Nanobody mutations against a Nitrosopumilus core-binding domain protein

The target is a core-binding (CB) domain-containing protein from Nitrosopumilus sp.

Target sequence: MSIKISTLLKKIDLLNSKENATVIIDFYNYIQDKGSSENHIINNLKVIIEYVSYLNETKLYDVDKKEHIITFLNIKIKDGLIDPEKRWITTWNHYLNRLKLFFRWLHNYHKTHLQISYPVMMEVQMKIGLRRILSK

Starting nanobody, numbered sequentially along the chain: QVQLVESGGGLVQAGGSLRLSCAASGSNVSTYRLGWYRQAPGKQREVVATSLLGRYTDYADSVKGRFTISRDNDKNTVDLQMNNLKPEDTADYYCRAERRAGPYDYTEYWGQGTQVTVSS

Predicted structure:
């Protein structure tokens, strides 16, 4: 049984920041306008809602360093005794890919001097990709 | 395409109450910013109240505490409960729906309006 868009909209309505909730709604409409499949929309919104919940009252527009993103993503790291097949790496990369799309859109949506840009998100992915390779 | 139809306007004495309703058709408006605007004779149109999702609402200072915006996403409607009405609330009231995908990427729809007259 898949999660419905209506359930995700209710989760957005419970967020502590109206500004951040507004941004997520605008992003939803954007990816819908691009013809994204329902599953693609759900997968993106799940990650972004989780990230914005993590930010709590910190504004999305104030996220200007890769360390803000890495700290959130590293929550997905699991101990080898609990996760011997290192499935967290796939989850970590999945979350990063969804956040890359979102912050790329946000950068074009609200041009500021200190916004996280697409090159910053690519740098984060390269570092984790090397970690994944070396740990095998 | 979204079509908006307002209802509930009329003549009421000062201190009275009215409830305006706006029915949207053509698309589901759950992700739209819905709102009520008004225009008095000889005045510019002004925002009265807006609603995003269920909990994010804003009101003009002149109506705070007297007016309540509410929406029912299942019925595709947005209502404005107007209490303690004053003669200065006399205006044409318009429903607005806005779908936004960016700061300059939006579409807006307007209803035809419903007249509210508050006599002293």
């Amino acid at each position: 049984m898949s999660i419905k868009i209506s359930t995700l909209l209710k989760k957005i309505d419970l967020l502590n920041s109206k500004e951040n909730a507004t941004v997520i709604i605008d992003f939803y409409n954007y990816i819908q306008d691009k013809g994204s499949s329902e599953n693609h929309i759900i997968n993106n919104l799940k990650v972004i809602i989780e990230y914005v919940s993590y930010l709590n009252e910190t504004k999305l527009y104030d996220v200007d360093k890769k360390e803000h993103i890495i700290t959130f993503l590293n929550i997905k790291i699991k101990d080898g005794l609990i996760d011997p097949e290192k499935r967290w790496i796939t989850t970590w990369n999945h979350y990063l890919n969804r956040l890359k799309l979102f912050f790329r859109w946000l950068h074009n949506y609200h041009k500021t001097h200190l916004q996280i840009s697409y090159p910053v998100m690519m740098e984060v992915q390269m570092k984790i990709g090397l970690r994944r390779i070396l740990s095998k | 395409q979204v079509q908006l139809v307002e209802s509930g306007g009329g003549l009421v004495q000062a201190g009275g109450s009215l409830r305006l309703s706006c029915a949207a058709s053509g698309s589901n408006v759950s992700t739209y910013r819905l709102g009520w605007y008004r225009q008095a004779p000889g005045k510019q149109r002004e925002v009265v109240a807006t609603s995003l999702l269920g909990r994010y609402t804003d009101y003009a200072d002149s109506v705070k505490g007297r007016f309540t915006i509410s929406r029912d996403n299942d019925k595709n409607t947005v209502d404005l409960q107007m209490n303690n009405l004053k003669p200065e609330d006399t205006a044409d009231y318009y429903c607005r729906a806005e779908r936004r995908a960016g700061p300059y990427d939006y579409t807006e729809y307007w209803g035809q309006g419903t007249q509210v007259t508050v006599s002293s």

Every structure and outcome here is computed rather than measured, with each effect judged by comparing predicted interfaces.

1. What does S30F, in the binder's CDR1, do to the starting design? Prediction: It underperforms in silico. S30 only grazes target L9, and with phenylalanine there the binder cannot be placed reliably. A large ring may be hard to accommodate at this edge, though the contacts do not establish the cause. The starting design remains the incumbent, meaning the best design so far.

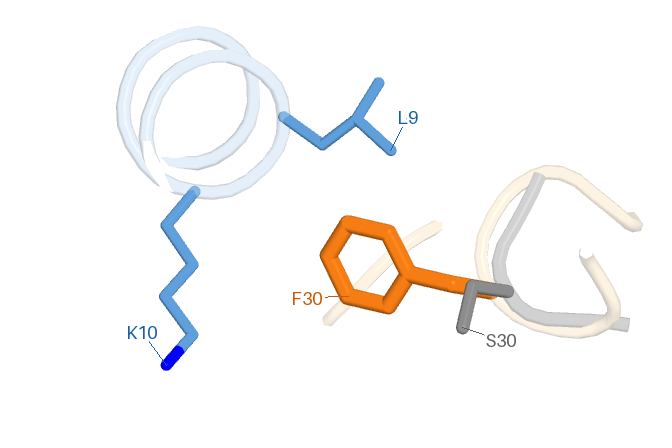
S30F beside target L9 and K10, with the old side chain in gray, the new one in orange and target residues in blue. In every panel, a dashed line is a polar contact in that particular model; the text follows the consensus of the predictions, so the two can differ.

2. How does R100I, in CDR3, affect the binder? Prediction: It is predicted to diminish binding greatly. R100 lies against target D26 while its backbone hydrogen-bonds to target N29, and the mutant yields no trustworthy bound structure. A long, positive side chain probably suits the acidic D26 better than a branched hydrocarbon does. R100 stays.

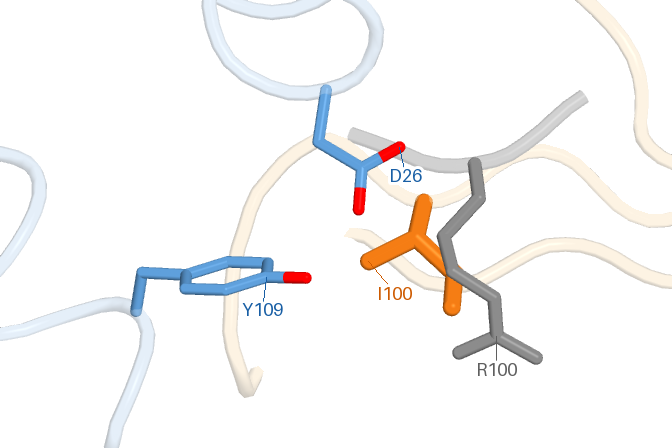
R100I with target D26 and Y109.

3. What happens when CDR1 takes T31I? Prediction: The mutant underperforms the incumbent in silico and is dropped. T31 rests against target L9 and Y28 and hydrogen-bonds to N29. Isoleucine is similarly branched but is larger and has no hydroxyl, which may be a poor match for this partly polar spot. Its own contacts are too uncertain to read.

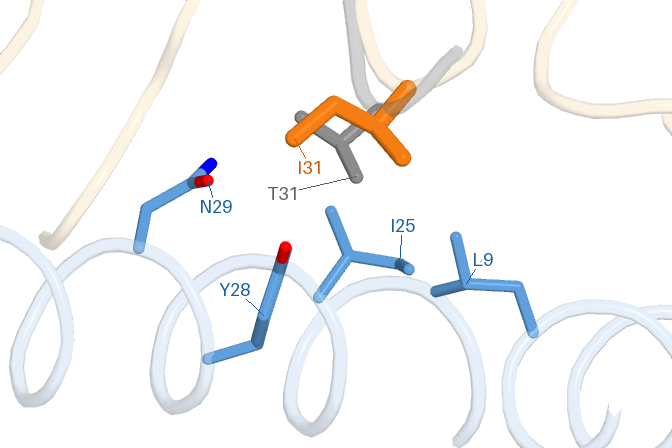
T31I among target L9, I25, Y28 and N29.

4. What about T31G at the same position? Prediction: Binding is predicted to diminish. Glycine hydrogen-bonds to target N29 through its backbone, but the packing against L9 and Y28 disappears. Together with the previous round, this suggests that threonine offers a useful balance of modest bulk and polarity. The incumbent keeps T31.

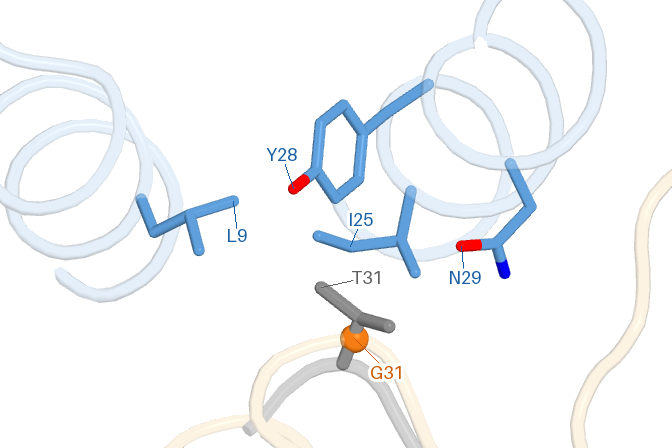
T31G among target L9, I25, Y28 and N29.

5. How does the binder fare with R99H in CDR3? Prediction: It underperforms by a wide margin in silico. R99 lies along target N29, hydrogen-bonds to that residue's backbone and to Q32, and forms a salt bridge with D33. No dependable arrangement emerges for the mutant. Histidine, shorter and mostly uncharged, probably cannot serve all these partners, and R99 is retained.

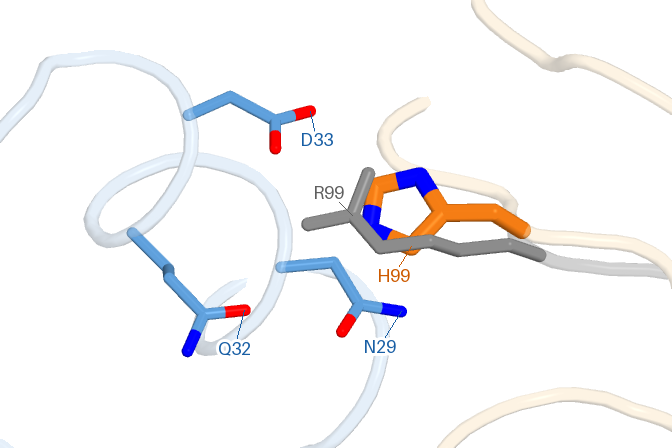
R99H facing target N29, Q32 and D33.

6. What comes of R100L in CDR3? Prediction: This mutation is expected to diminish binding sharply and is set aside. The modelled complex becomes uncertain, so it is unclear whether the contacts with target D26 and N29 survive. Leucine branches farther from the backbone than isoleucine yet also fares badly, which points to lost charge or reach more than to branching.

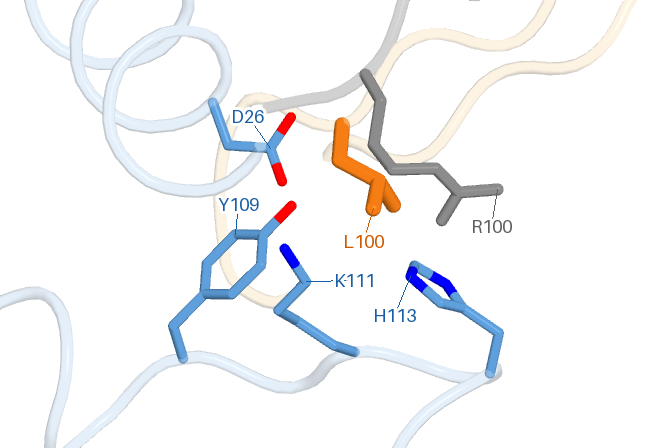
R100L with target D26, Y109, K111 and H113.

7. What is the effect of G54I in CDR2? Prediction: The mutant outperforms the starting design in silico and becomes the incumbent. Glycine and isoleucine both make a backbone hydrogen bond to target D13, and the added side chain finds no new partner, so the contacts do not explain the gain. One possibility is that replacing a flexible glycine steadies the loop.

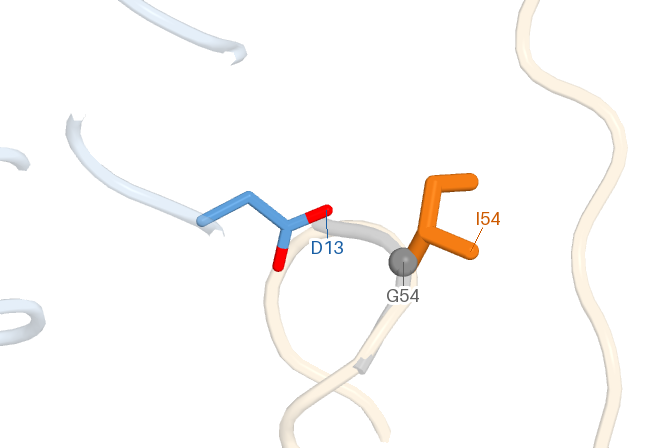
G54I next to target D13.

8. How does R99K play out in the binder carrying G54I? Prediction: It is predicted to diminish binding, so arginine stays. Lysine preserves the packing with target N29, the hydrogen bond to Q32 and the salt bridge with D33. Elsewhere, binder T31 gains a backbone hydrogen bond to target N29, while binder P103 loses contact with target H110. The local contacts offer no clear reason, though arginine's broad, flat tip may engage these partners with better geometry.

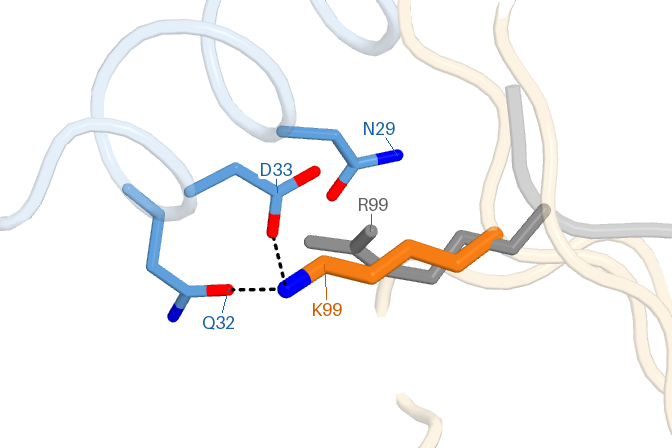
R99K facing target N29, Q32 and D33.

9. What does R100L do with G54I in place? Prediction: It underperforms the incumbent heavily in silico. Arginine still leans on target D26 and bonds to N29 through its backbone, whereas the leucine version again lacks a credible placement. The CDR2 change apparently does not ease the preference for arginine over a hydrophobic side chain here, and R100 is kept.

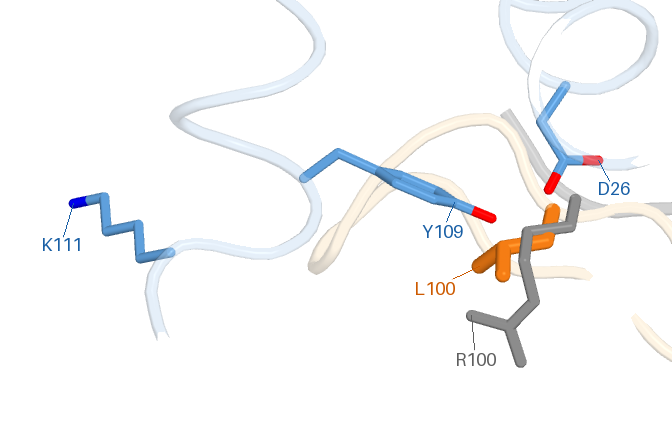
R100L with target D26, Y109 and K111.

10. And R99H, on that same incumbent? Prediction: Modelled binding is greatly diminished, and the mutation is discarded. Histidine still touches target N29 but loses the hydrogen bond to Q32 and the salt bridge with D33. Binder P103 also parts from target H110. Since lysine keeps both polar links and costs less, length and positive charge both appear to matter here.

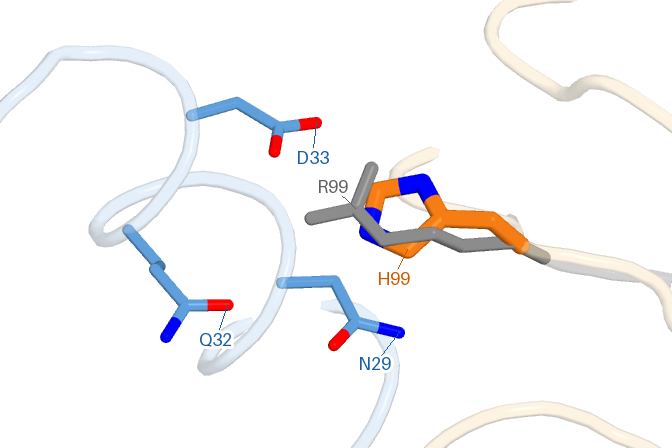
R99H near target N29, Q32 and D33.

11. What follows from A101E in CDR3? Prediction: The design falls far short of the incumbent in silico. A101 nestles against target N29 and Y30, with a backbone hydrogen bond to W105. The glutamate version cannot be positioned with confidence. Its longer, negative side chain may crowd the site or be repelled by target D26 and D33. Alanine stays.

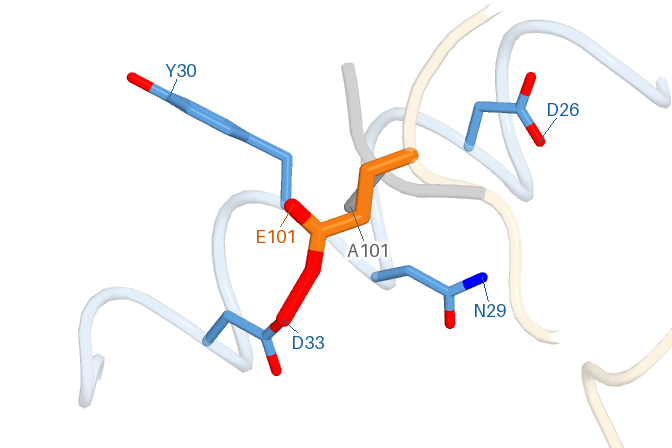
A101E among target D26, N29, Y30 and D33.

12. How does Y56F in CDR2 compare with the incumbent? Prediction: It is predicted to boost binding. Y56 hydrogen-bonds to the backbone of target I12, D13 and L15 and presses against D13, K18 and A21. Phenylalanine gives up those bonds, keeps the packing and adds target S17, while binder P103 loses its contact with target H110. The ring seems to be what counts, and the hydroxyl's bonds may not repay the cost of taking it out of water. The incumbent now carries G54I/Y56F.

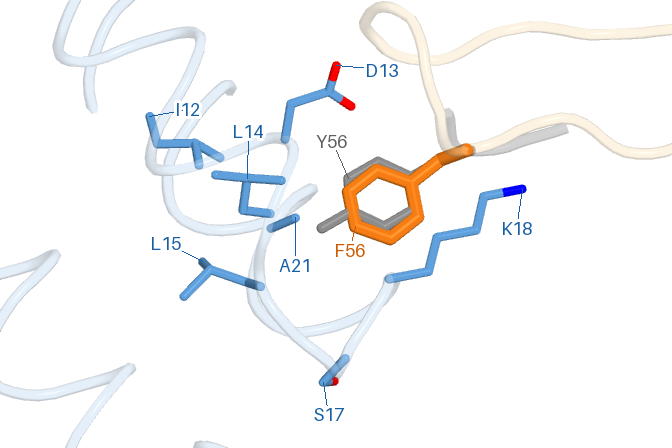
Y56F with target I12, D13, L15, S17, K18 and A21.

13. What does the neighbouring mutation R55T do? Prediction: Computed binding is essentially unchanged, so the incumbent keeps R55. Both residues touch target D13 and make hydrogen bonds with it that involve the backbones. Threonine adds a further hydrogen bond to D13 but no longer reaches target L14. These changes may offset each other, and a positive charge looks dispensable here.

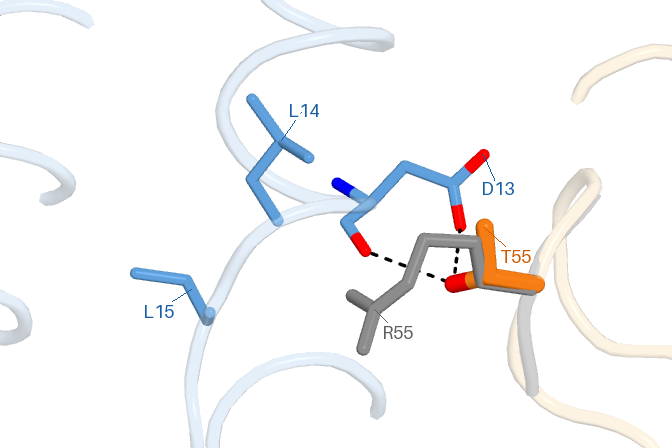
R55T beside target D13, L14 and L15.

14. How does the binder respond to L52A in CDR2? Prediction: It performs about level with the incumbent in silico. L52 sits against target T22 and I25, whereas alanine only brushes K18 and T22. The salt bridge between binder D58 and target K18 also disappears. The contacts do not explain why these losses cost so little, though they may simply be secondary interactions. L52 is retained.

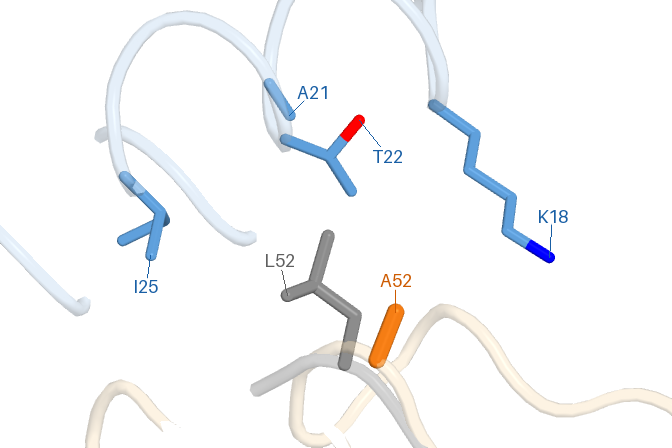
L52A with target K18, A21, T22 and I25.

15. What happens when position 54 changes again, through I54E? Prediction: The mutant underperforms in silico, leaving I54 in place. The backbone hydrogen bond to target D13 persists, but glutamate brings its negative charge close to that aspartate. Repulsion is the likely penalty, one that neither glycine nor isoleucine incurs.

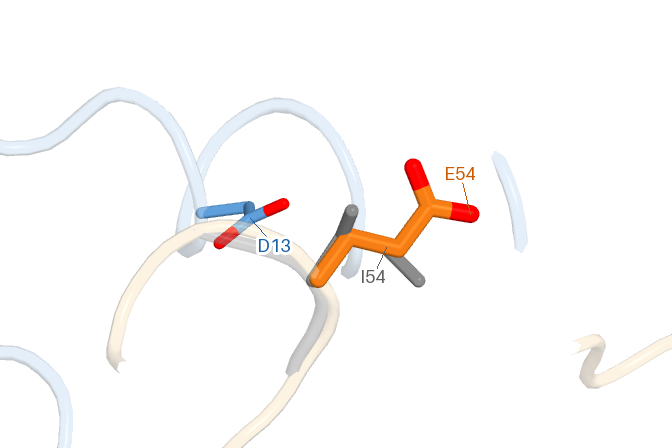
I54E next to target D13.

16. What is the result of P103Y in CDR3? Prediction: It outperforms the incumbent in silico and is carried forward. Proline simply rests against target Y109. Tyrosine maintains that contact and adds a hydrogen bond between the two backbones. Unlike proline, it has a backbone NH and more freedom to turn, so the gain may owe as much to removing proline as to adding an aromatic ring.

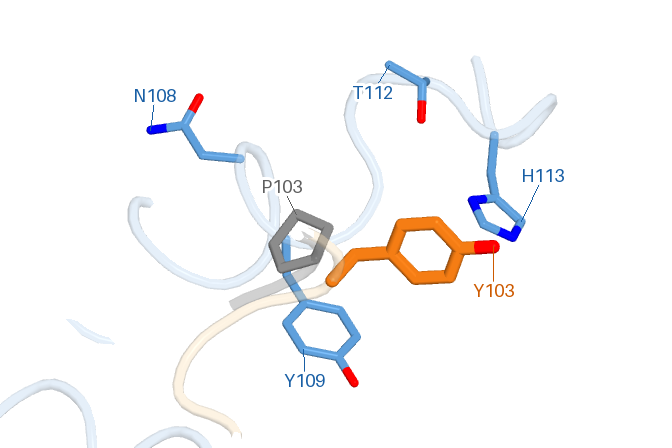
P103Y with target N108, Y109, T112 and H113.

The best design overall carries G54I/Y56F/P103Y. It far outperforms the starting nanobody in silico, and its interface is predicted with confidence.

Final sequence: QVQLVESGGGLVQAGGSLRLSCAASGSNVSTYRLGWYRQAPGKQREVVATSLLIRFTDYADSVKGRFTISRDNDKNTVDLQMNNLKPEDTADYYCRAERRAGYYDYTEYWGQGTQVTVSS

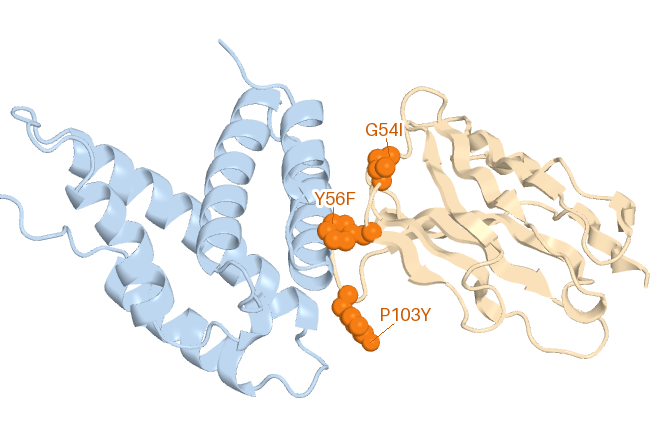
The whole final complex, with the target in pale blue, the binder in pale orange and the G54I/Y56F/P103Y side chains as orange spheres.

What does this target want from a binder? In CDR3, the predictions favor long, positive side chains facing the acidic helix surface around target D26 and D33. Binder R99 engages target N29, Q32 and D33, and even lysine is an incomplete substitute. Binder R100 lies against target D26, and the small A101 fits beside target N29 and Y30. At binder position 103, tyrosine is preferred to proline and pairs its backbone with that of target Y109. The final model also shows a salt bridge from binder R33 to target D26 and a hydrogen bond from binder Y104 to target T112, though neither position is tested by mutation.

In CDR1, the predictions favor the compact, polar T31 against target L9, Y28 and N29. In CDR2, they favor isoleucine at 54, whose backbone bonds to target D13, and phenylalanine at 56, against target D13, S17, K18 and A21. Binder L53, also untested, packs against target L9, I12, D13 and I25. Positions 52 and 55 look more forgiving, accepting alanine and threonine respectively.

The predictions argue against glutamate at binder positions 54 and 101, both near target aspartates, and against isoleucine or leucine at 100, histidine or lysine at 99, phenylalanine at 30, and isoleucine or glycine at 31. The largest predicted losses all come from changes at positions 99 to 101.